Scientist: The target is a putative addiction module antidote protein from Paracoccaceae.

Target sequence: MTIETTPFDAAEFLGSPEAQAIFFRDALETGDAGYIAHALGVIVRARGMSQAARDAGLSREALYKALSPTGNPTLSILLGVTKALNIRLEASAIPAEMKP

Starting binder: MLTEEEERILRSLKPDEPEVIQLDENRIVIVSSDKLEGIRLADRLAYLLPDWTAESFKEDGVYVIILKKGKKEIIFIIFPQ

Computed backbone of the complex, before any changes:
Amino acid sequence: MTIETTPFDAAEFLGSPEAQAIFFRDALETGDAGYIAHALGVIVRARGMSQAARDAGLSREALYKALSPTGNPTLSILLGVTKALNIRLEASAIPAEMKP
Amino acid sequence: MLTEEEERILRSLKPDEPEVIQLDENRIVIVSSDKLEGIRLADRLAYLLPDWTAESFKEDGVYVIILKKGKKEIIFIIFPQ
């Protein structure tokens, strides 16, 4: 017996800005540049590809390629896209363990 | 059967929260009650296994994501909160 399926796309589950920010934060924690680019692309698909491309100054196709698992977006593209998505990048120090 | 590398990848991604059930030599089920975490795990795994296909469906309020390669399947069952 066969159930109808669709291709899995995480973007369909990222309907809120909070879910989008958590998704990206977790991707950043992997330290994997390809996954980070991919994750940002998922969020762009959830928010609207045409608007994100215009805000970043790229064609839709160029944005897709830059934010793919094999893409390597420049720092400028990363910053431009996250700004367009209203995602704030933050840094925190990892506390050193207290030693005698 | 999953390769040694595929099993290592799966174990590297599973925190203690999701339940993992080996159905048979070719199929593993991962059960999650946290929708967003389940989706993130499935997305990450699909990224790490790019030669696998990923499909999904919803039935009775439960989300199911199936990653497949040949006879091998990794099945995410995600219950709503």

Colleague: All structures and binding effects here are computed predictions, not measurements.

Scientist: Say we edit the binder's glutamate 55 to arginine, tyrosine 63 to leucine and isoleucine 65 to valine. Gain, loss, or no real change in binding?

Colleague: A predicted gain, so all three carry forward. On strand 3, Arg55 adds a hydrogen bond to the backbone of target Thr5 and reaches Thr6 and Pro7. On strand 4, the smaller Leu63 and Val65 still meet target Phe13 and Phe8, respectively. No single edit can take the credit.

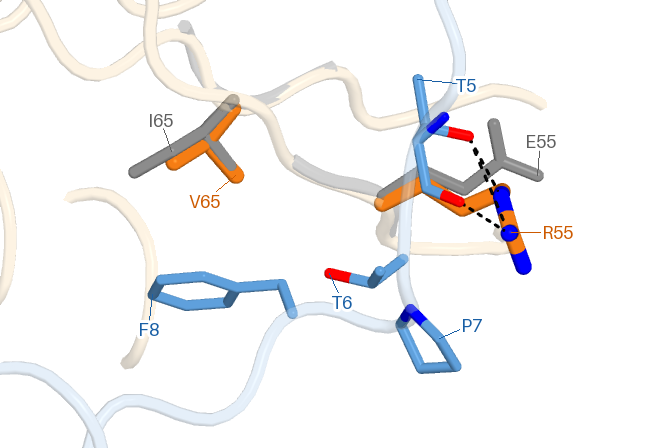
Glutamate 55 to arginine and isoleucine 65 to valine, old side chains gray and new orange, with target Thr5 through Phe8 in blue. In every panel, a dashed line is a polar contact in that particular model; some don't hold up in repeat predictions, and the text doesn't count them.

Scientist: Building on that, would you expect isoleucine 39 to asparagine and serine 56 to aspartate to help engagement?

Colleague: No, they should hinder it. Asn39, on helix 2, gains a hydrogen bond but puts a polar group against target Ala10 and Phe13. Asp56, on strand 3, brings negative charge near target Glu12. Either mismatch could be responsible.

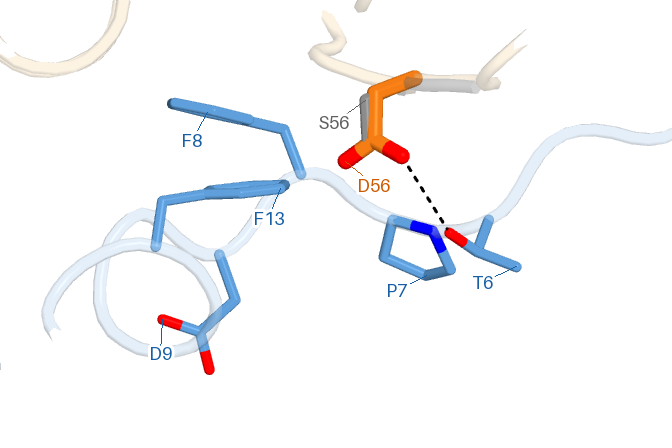
Serine 56 to aspartate, with target Thr6, Phe8 and Phe13.

Scientist: Would I regret ordering isoleucine 39 to methionine, alanine 54 to glutamate and arginine 55 to glutamate?

Colleague: Probably; predicted binding gets much worse. Met39 reaches more hydrophobic surface, but position 54 loses its backbone hydrogen bond to target Phe8, and Glu55 retreats to target Thr5. Disturbed pairing along strand 3 may outweigh the added packing.

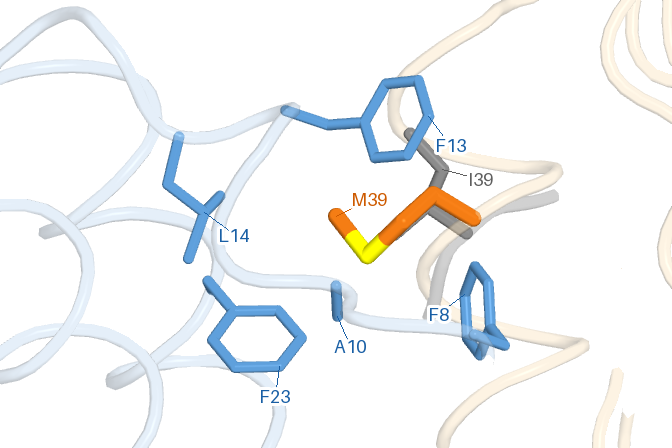
Isoleucine 39 to methionine, with target Phe8, Phe13, Leu14 and Phe23.

Scientist: Gain, loss or no change from tyrosine 47 to leucine and valine 65 to asparagine?

Colleague: A large predicted loss. Tyr47, on helix 2, hydrogen-bonds to target Asp32 and the backbone of Tyr35, which leucine's side chain cannot do. Asn65 also sets a polar amide against target Phe8, so both edits may contribute.

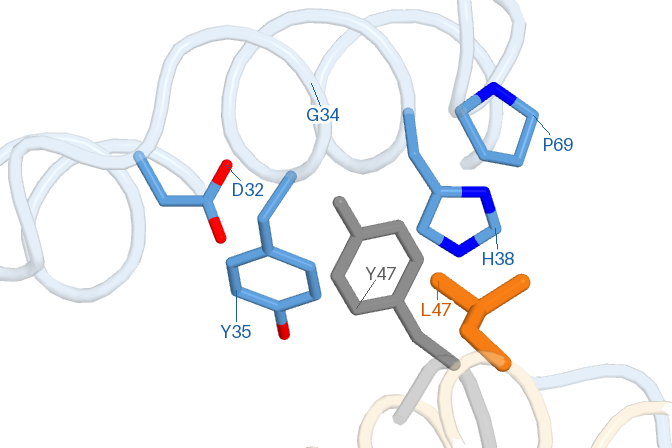
Tyrosine 47 to leucine, with target Asp32, Tyr35 and His38.

Scientist: Should isoleucine 39 to threonine, arginine 44 to histidine and arginine 55 to threonine help?

Colleague: No, they should weaken engagement. His44, on helix 2, still touches target Thr30 and Tyr35 but gives up the salt bridge to Asp32, plausibly because histidine is shorter and mostly neutral. Thr55 loses the hydrogen bonds to target Thr5, and Thr39 offers less hydrophobic bulk.

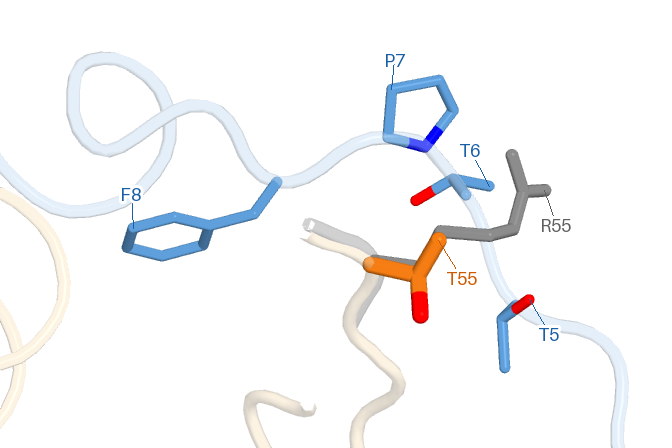
Arginine 55 to threonine, with target Thr5 through Phe8.

Scientist: Are methionine 1 to glycine and leucine 67 to isoleucine edits I'd regret?

Colleague: No, modelled binding improves, and this becomes the best design so far. Neither position, in a loop and on strand 4 respectively, touches the target consistently before or after, so contacts don't explain the gain.

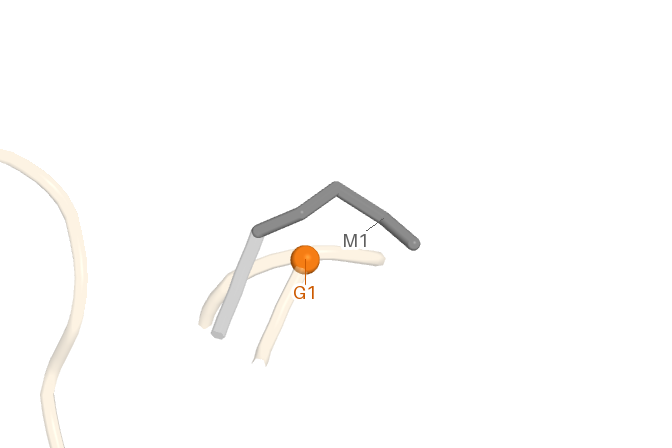
Methionine 1 to glycine, with no target residue near enough to draw.

Scientist: Say we next edit arginine 55 to glutamate, glycine 61 to aspartate and leucine 63 to asparagine. Which way does binding go?

Colleague: No real change is predicted, so they aren't kept. Glu55 lets go of target Thr6 and Pro7 but still hydrogen-bonds to Thr5. Asn63 stays against target Phe13, and loop position 61 remains outside the interface. Arginine's extra reach therefore looks dispensable.

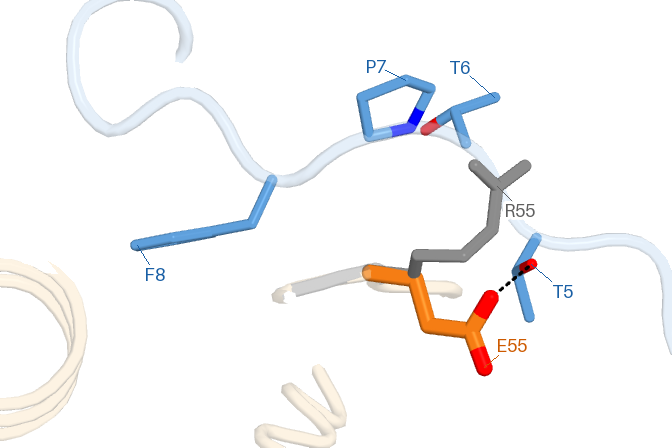
Arginine 55 to glutamate, with target Thr5 through Phe8.

Scientist: Would you expect leucine 36 to phenylalanine, isoleucine 39 to tyrosine and alanine 54 to aspartate to help?

Colleague: No, they should hinder binding severely. On helix 2, Phe36 loses target Ile22, and Tyr39 loses target Phe8 and Ala10, suggesting that rings fit poorly where branched chains sat. Asp54 also places a charge against the target's hydrophobic Phe8.

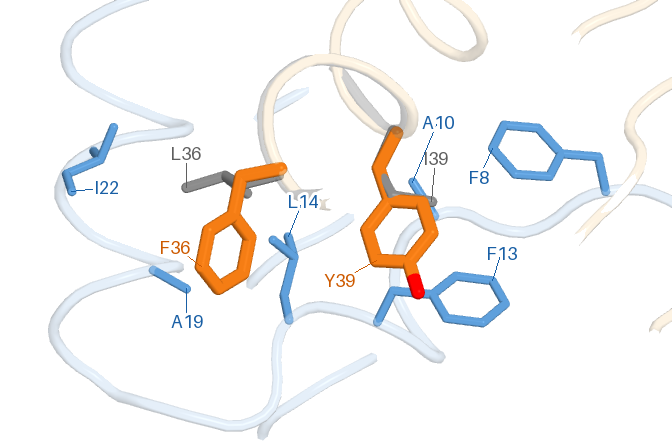
Isoleucine 39 to tyrosine and leucine 36 to phenylalanine, with target Phe8, Phe13, Ala19 and Ile22.

Scientist: Would I regret tyrosine 47 to methionine, phenylalanine 57 to methionine and glutamate 59 to tryptophan?

Colleague: Probably; computed binding gets worse. On strand 3, Met57 keeps the contacts with target Ile3 and Thr5, and position 59 still only grazes Ile3. The likelier cause is Met47, which lacks tyrosine's hydrogen bonds to target Asp32 and Tyr35.

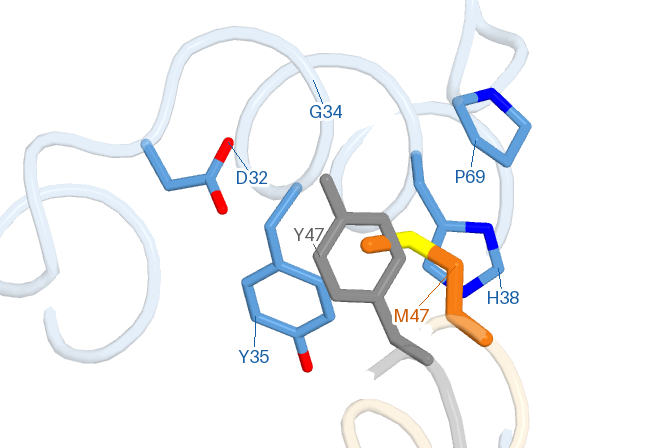
Tyrosine 47 to methionine, with target Asp32, Tyr35 and Pro69.

Scientist: Take lysine 35 to serine, leucine 41 to valine and lysine 58 to isoleucine. Gain, loss or neither?

Colleague: Neither, by prediction, so we leave them out. Helix positions 35 and 41 have little or no target contact either way. Ile58 newly meets target Phe13 while binder Ile39 slips off target Phe8, perhaps an even trade.

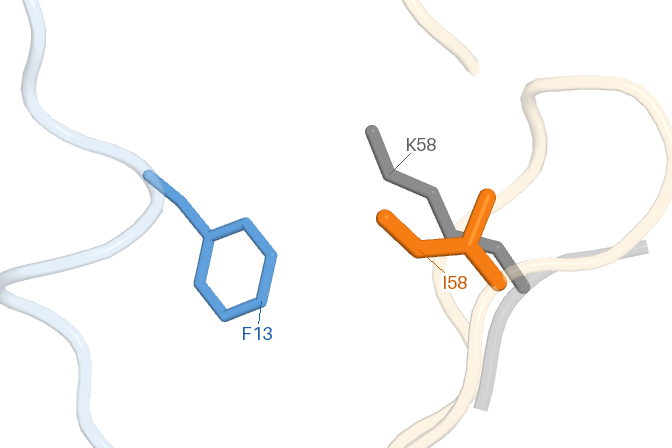
Lysine 58 to isoleucine, with target Phe13.

Scientist: Would arginine 40 to asparagine, alanine 42 to tryptophan and serine 56 to leucine aid engagement?

Colleague: No, they should impair it greatly, although Leu56 reaches target Phe13. On helix 2, Asn40 replaces the salt bridge to target Asp26 with a hydrogen bond, and binder Arg44 loses its bridge too. Trp42 may crowd target Phe8, where alanine sufficed.

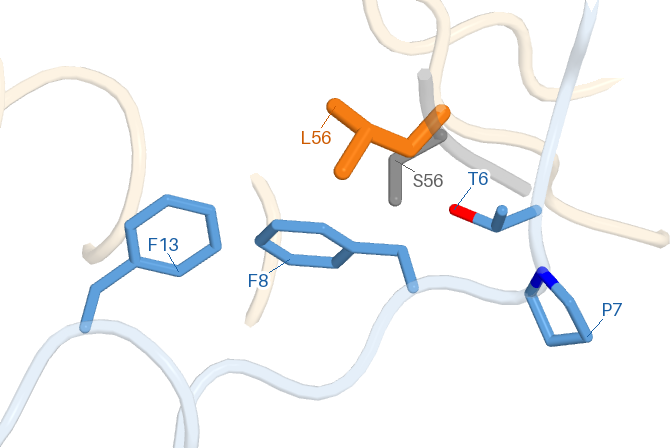
Serine 56 to leucine, with target Thr6, Phe8 and Phe13.

Scientist: Is aspartate 43 to asparagine with phenylalanine 57 to histidine an order I'd regret?

Colleague: Not really; predicted binding is about the same, and the best design so far stands. Asn43, on helix 2, preserves the hydrogen bonds to target Tyr35 and His38, suggesting that they matter more than the charge. His57 still lays a ring against target Ile3 and Thr5.

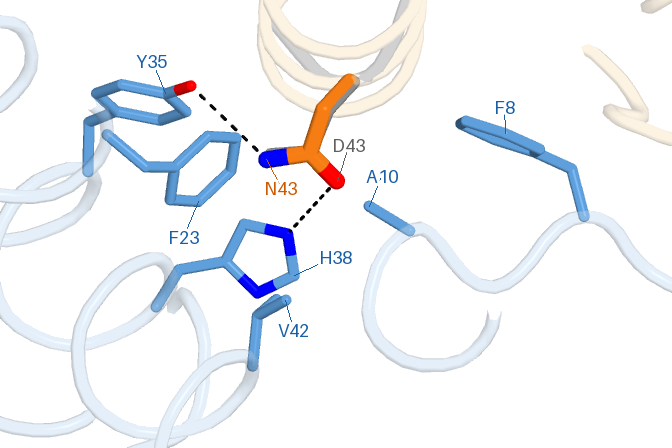
Aspartate 43 to asparagine, with target Phe23, Tyr35 and His38.

Scientist: Say we edit aspartate 43 to glutamine, tyrosine 47 to valine and arginine 55 to serine. Gain, loss or no change?

Colleague: A large computed loss. The longer Gln43 keeps the hydrogen bond to target His38 but swaps Tyr35 for the backbone of Ala10. Val47 loses tyrosine's hydrogen bonds, and Ser55 hardly reaches the target. Weaker anchoring around target Tyr35 is a plausible cause.

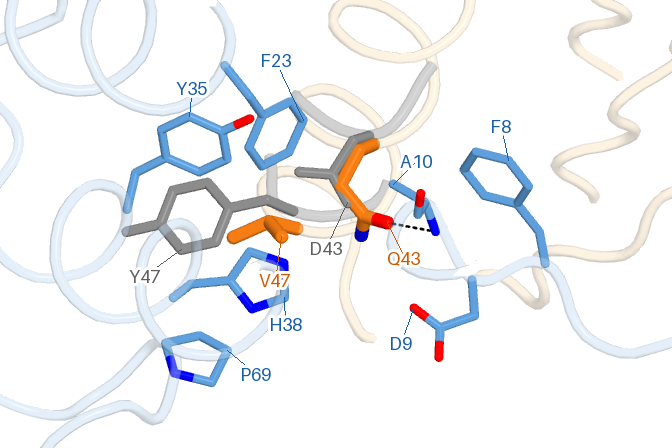
Aspartate 43 to glutamine and tyrosine 47 to valine, with target Ala10, Tyr35 and His38.

Scientist: Do you expect serine 56 to valine and lysine 58 to arginine to help?

Colleague: No, modelled engagement seems unaffected, and neither is kept. Val56 adds contact with target Phe13, which Arg58 only brushes. Position 56 still bonds to target Thr6 backbone to backbone, which may explain why a small substitute is tolerated.

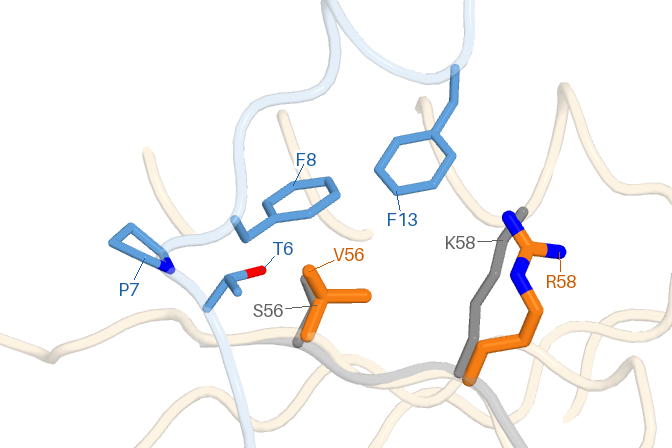
Serine 56 to valine and lysine 58 to arginine, with target Thr6, Phe8 and Phe13.

Scientist: Would I regret arginine 44 to methionine, tyrosine 47 to phenylalanine and valine 65 to tryptophan?

Colleague: Probably; expected binding falls sharply. Met44 and Phe47 keep much of the packing but lack the charge and hydroxyl that hold target Asp32. Binder Arg40 also loses its salt bridge. Trp65 reaches target Phe13, but extra hydrophobic contact apparently cannot compensate.

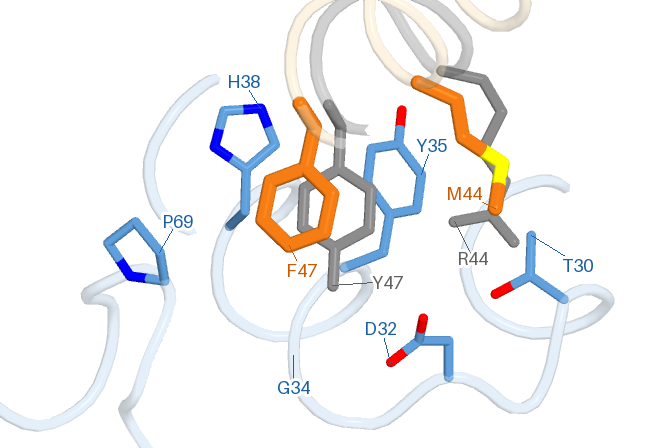
Tyrosine 47 to phenylalanine and arginine 44 to methionine, with target Thr30, Asp32 and Tyr35.

Scientist: Gain, loss or neither for alanine 42 to tryptophan, aspartate 43 to phenylalanine and alanine 54 to histidine?

Colleague: A large loss is predicted. Phe43 trades hydrogen bonds to target Tyr35 and His38 for packing, and binder Arg44 loses its salt bridge. His54 keeps only its backbone bond to target Phe8, which Trp42 also touches. The combined bulk may unseat the helix.

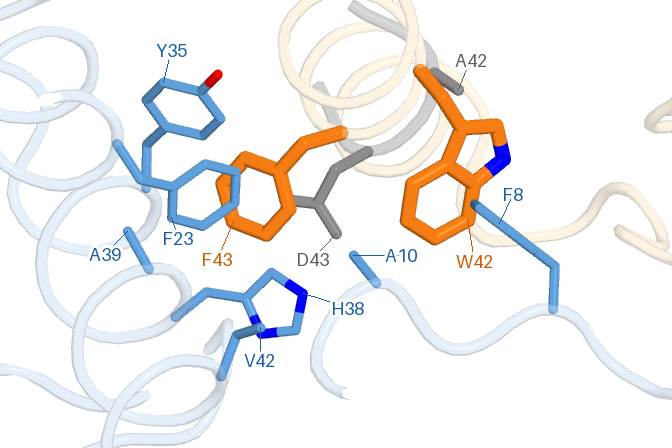
Aspartate 43 to phenylalanine and alanine 42 to tryptophan, with target Phe8, Tyr35 and His38.

Scientist: Would proline 15 to isoleucine, asparagine 26 to aspartate and valine 31 to isoleucine help the binder engage?

Colleague: Yes, they should help, and they carry forward. Binder positions 15 and 26 lie in loops and 31 on strand 2, all without lasting target contact before or after. An effect on the binder's own fold is possible, but the contacts offer no explanation.

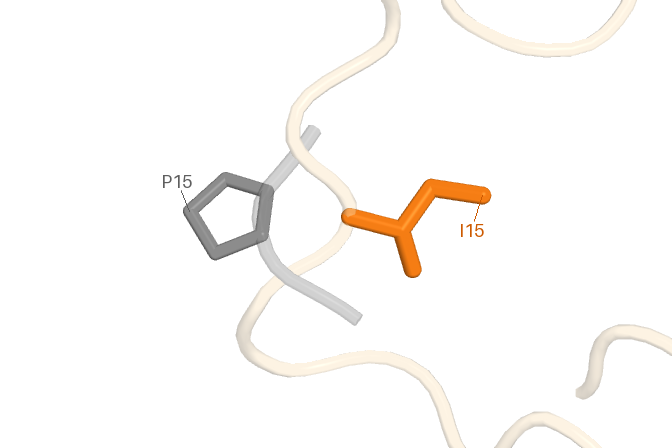
Proline 15 to isoleucine, with no target residue close enough to show.

Scientist: Would I regret adding arginine 44 to histidine, tyrosine 47 to arginine and phenylalanine 57 to arginine?

Colleague: Probably; predicted binding weakens. His44 holds target Asp32 by a hydrogen bond instead of a salt bridge, and Arg47, despite its charge, loses Asp32 altogether. Arg57 leaves target Ile3, and binder Arg40 loses its bridge. Placement seems to matter more than added positive charge.

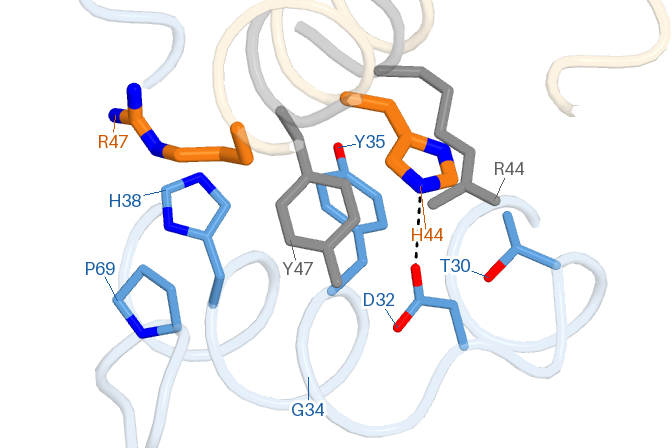
Tyrosine 47 to arginine and arginine 44 to histidine, with target Asp32, Tyr35 and His38.

Scientist: Which design is best overall?

Colleague: The one carrying Gly1, Ile15, Asp26, Ile31, Arg55, Leu63, Val65 and Ile67. It is predicted to bind far better than the start, with a confidently modelled interface.

Its sequence: GLTEEEERILRSLKIDEPEVIQLDEDRIVIISSDKLEGIRLADRLAYLLPDWTARSFKEDGVLVVIIKKGKKEIIFIIFPQ

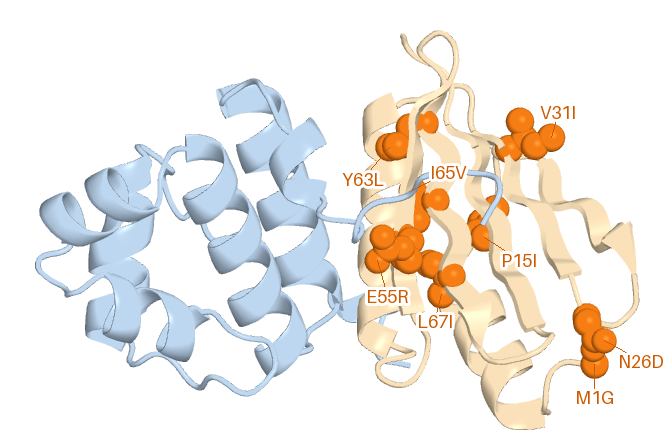
The final complex, target pale blue and binder pale orange, with side chains that differ from the start as orange spheres.

Scientist: So what does this target want from a binder?

Colleague: Edits came in groups, so lessons about single positions are inferences. On helix 2, the predictions favor branched hydrophobic side chains at 36, for target Ala19 and Ile22, and at 39, for target Phe8, Ala10 and Phe13. They favor arginines at 40 and 44 for target Asp26 and Asp32, aspartate or asparagine at 43 for target Tyr35 and His38, and tyrosine at 47 for target Asp32 and the Tyr35 backbone.

On strand 3, they favor alanine at 54 and a small neutral residue at 56, pairing with the backbone of target Phe8 and Thr6. Binder positions 55, 57 and 63 seem more forgiving, and compact, hydrophobic Val65 suits target Phe8. The predictions argue against bulk at binder positions 42 and 54, acids at 54 and 56, and trading the helix's hydrogen bonds and salt bridges for more hydrophobic contact.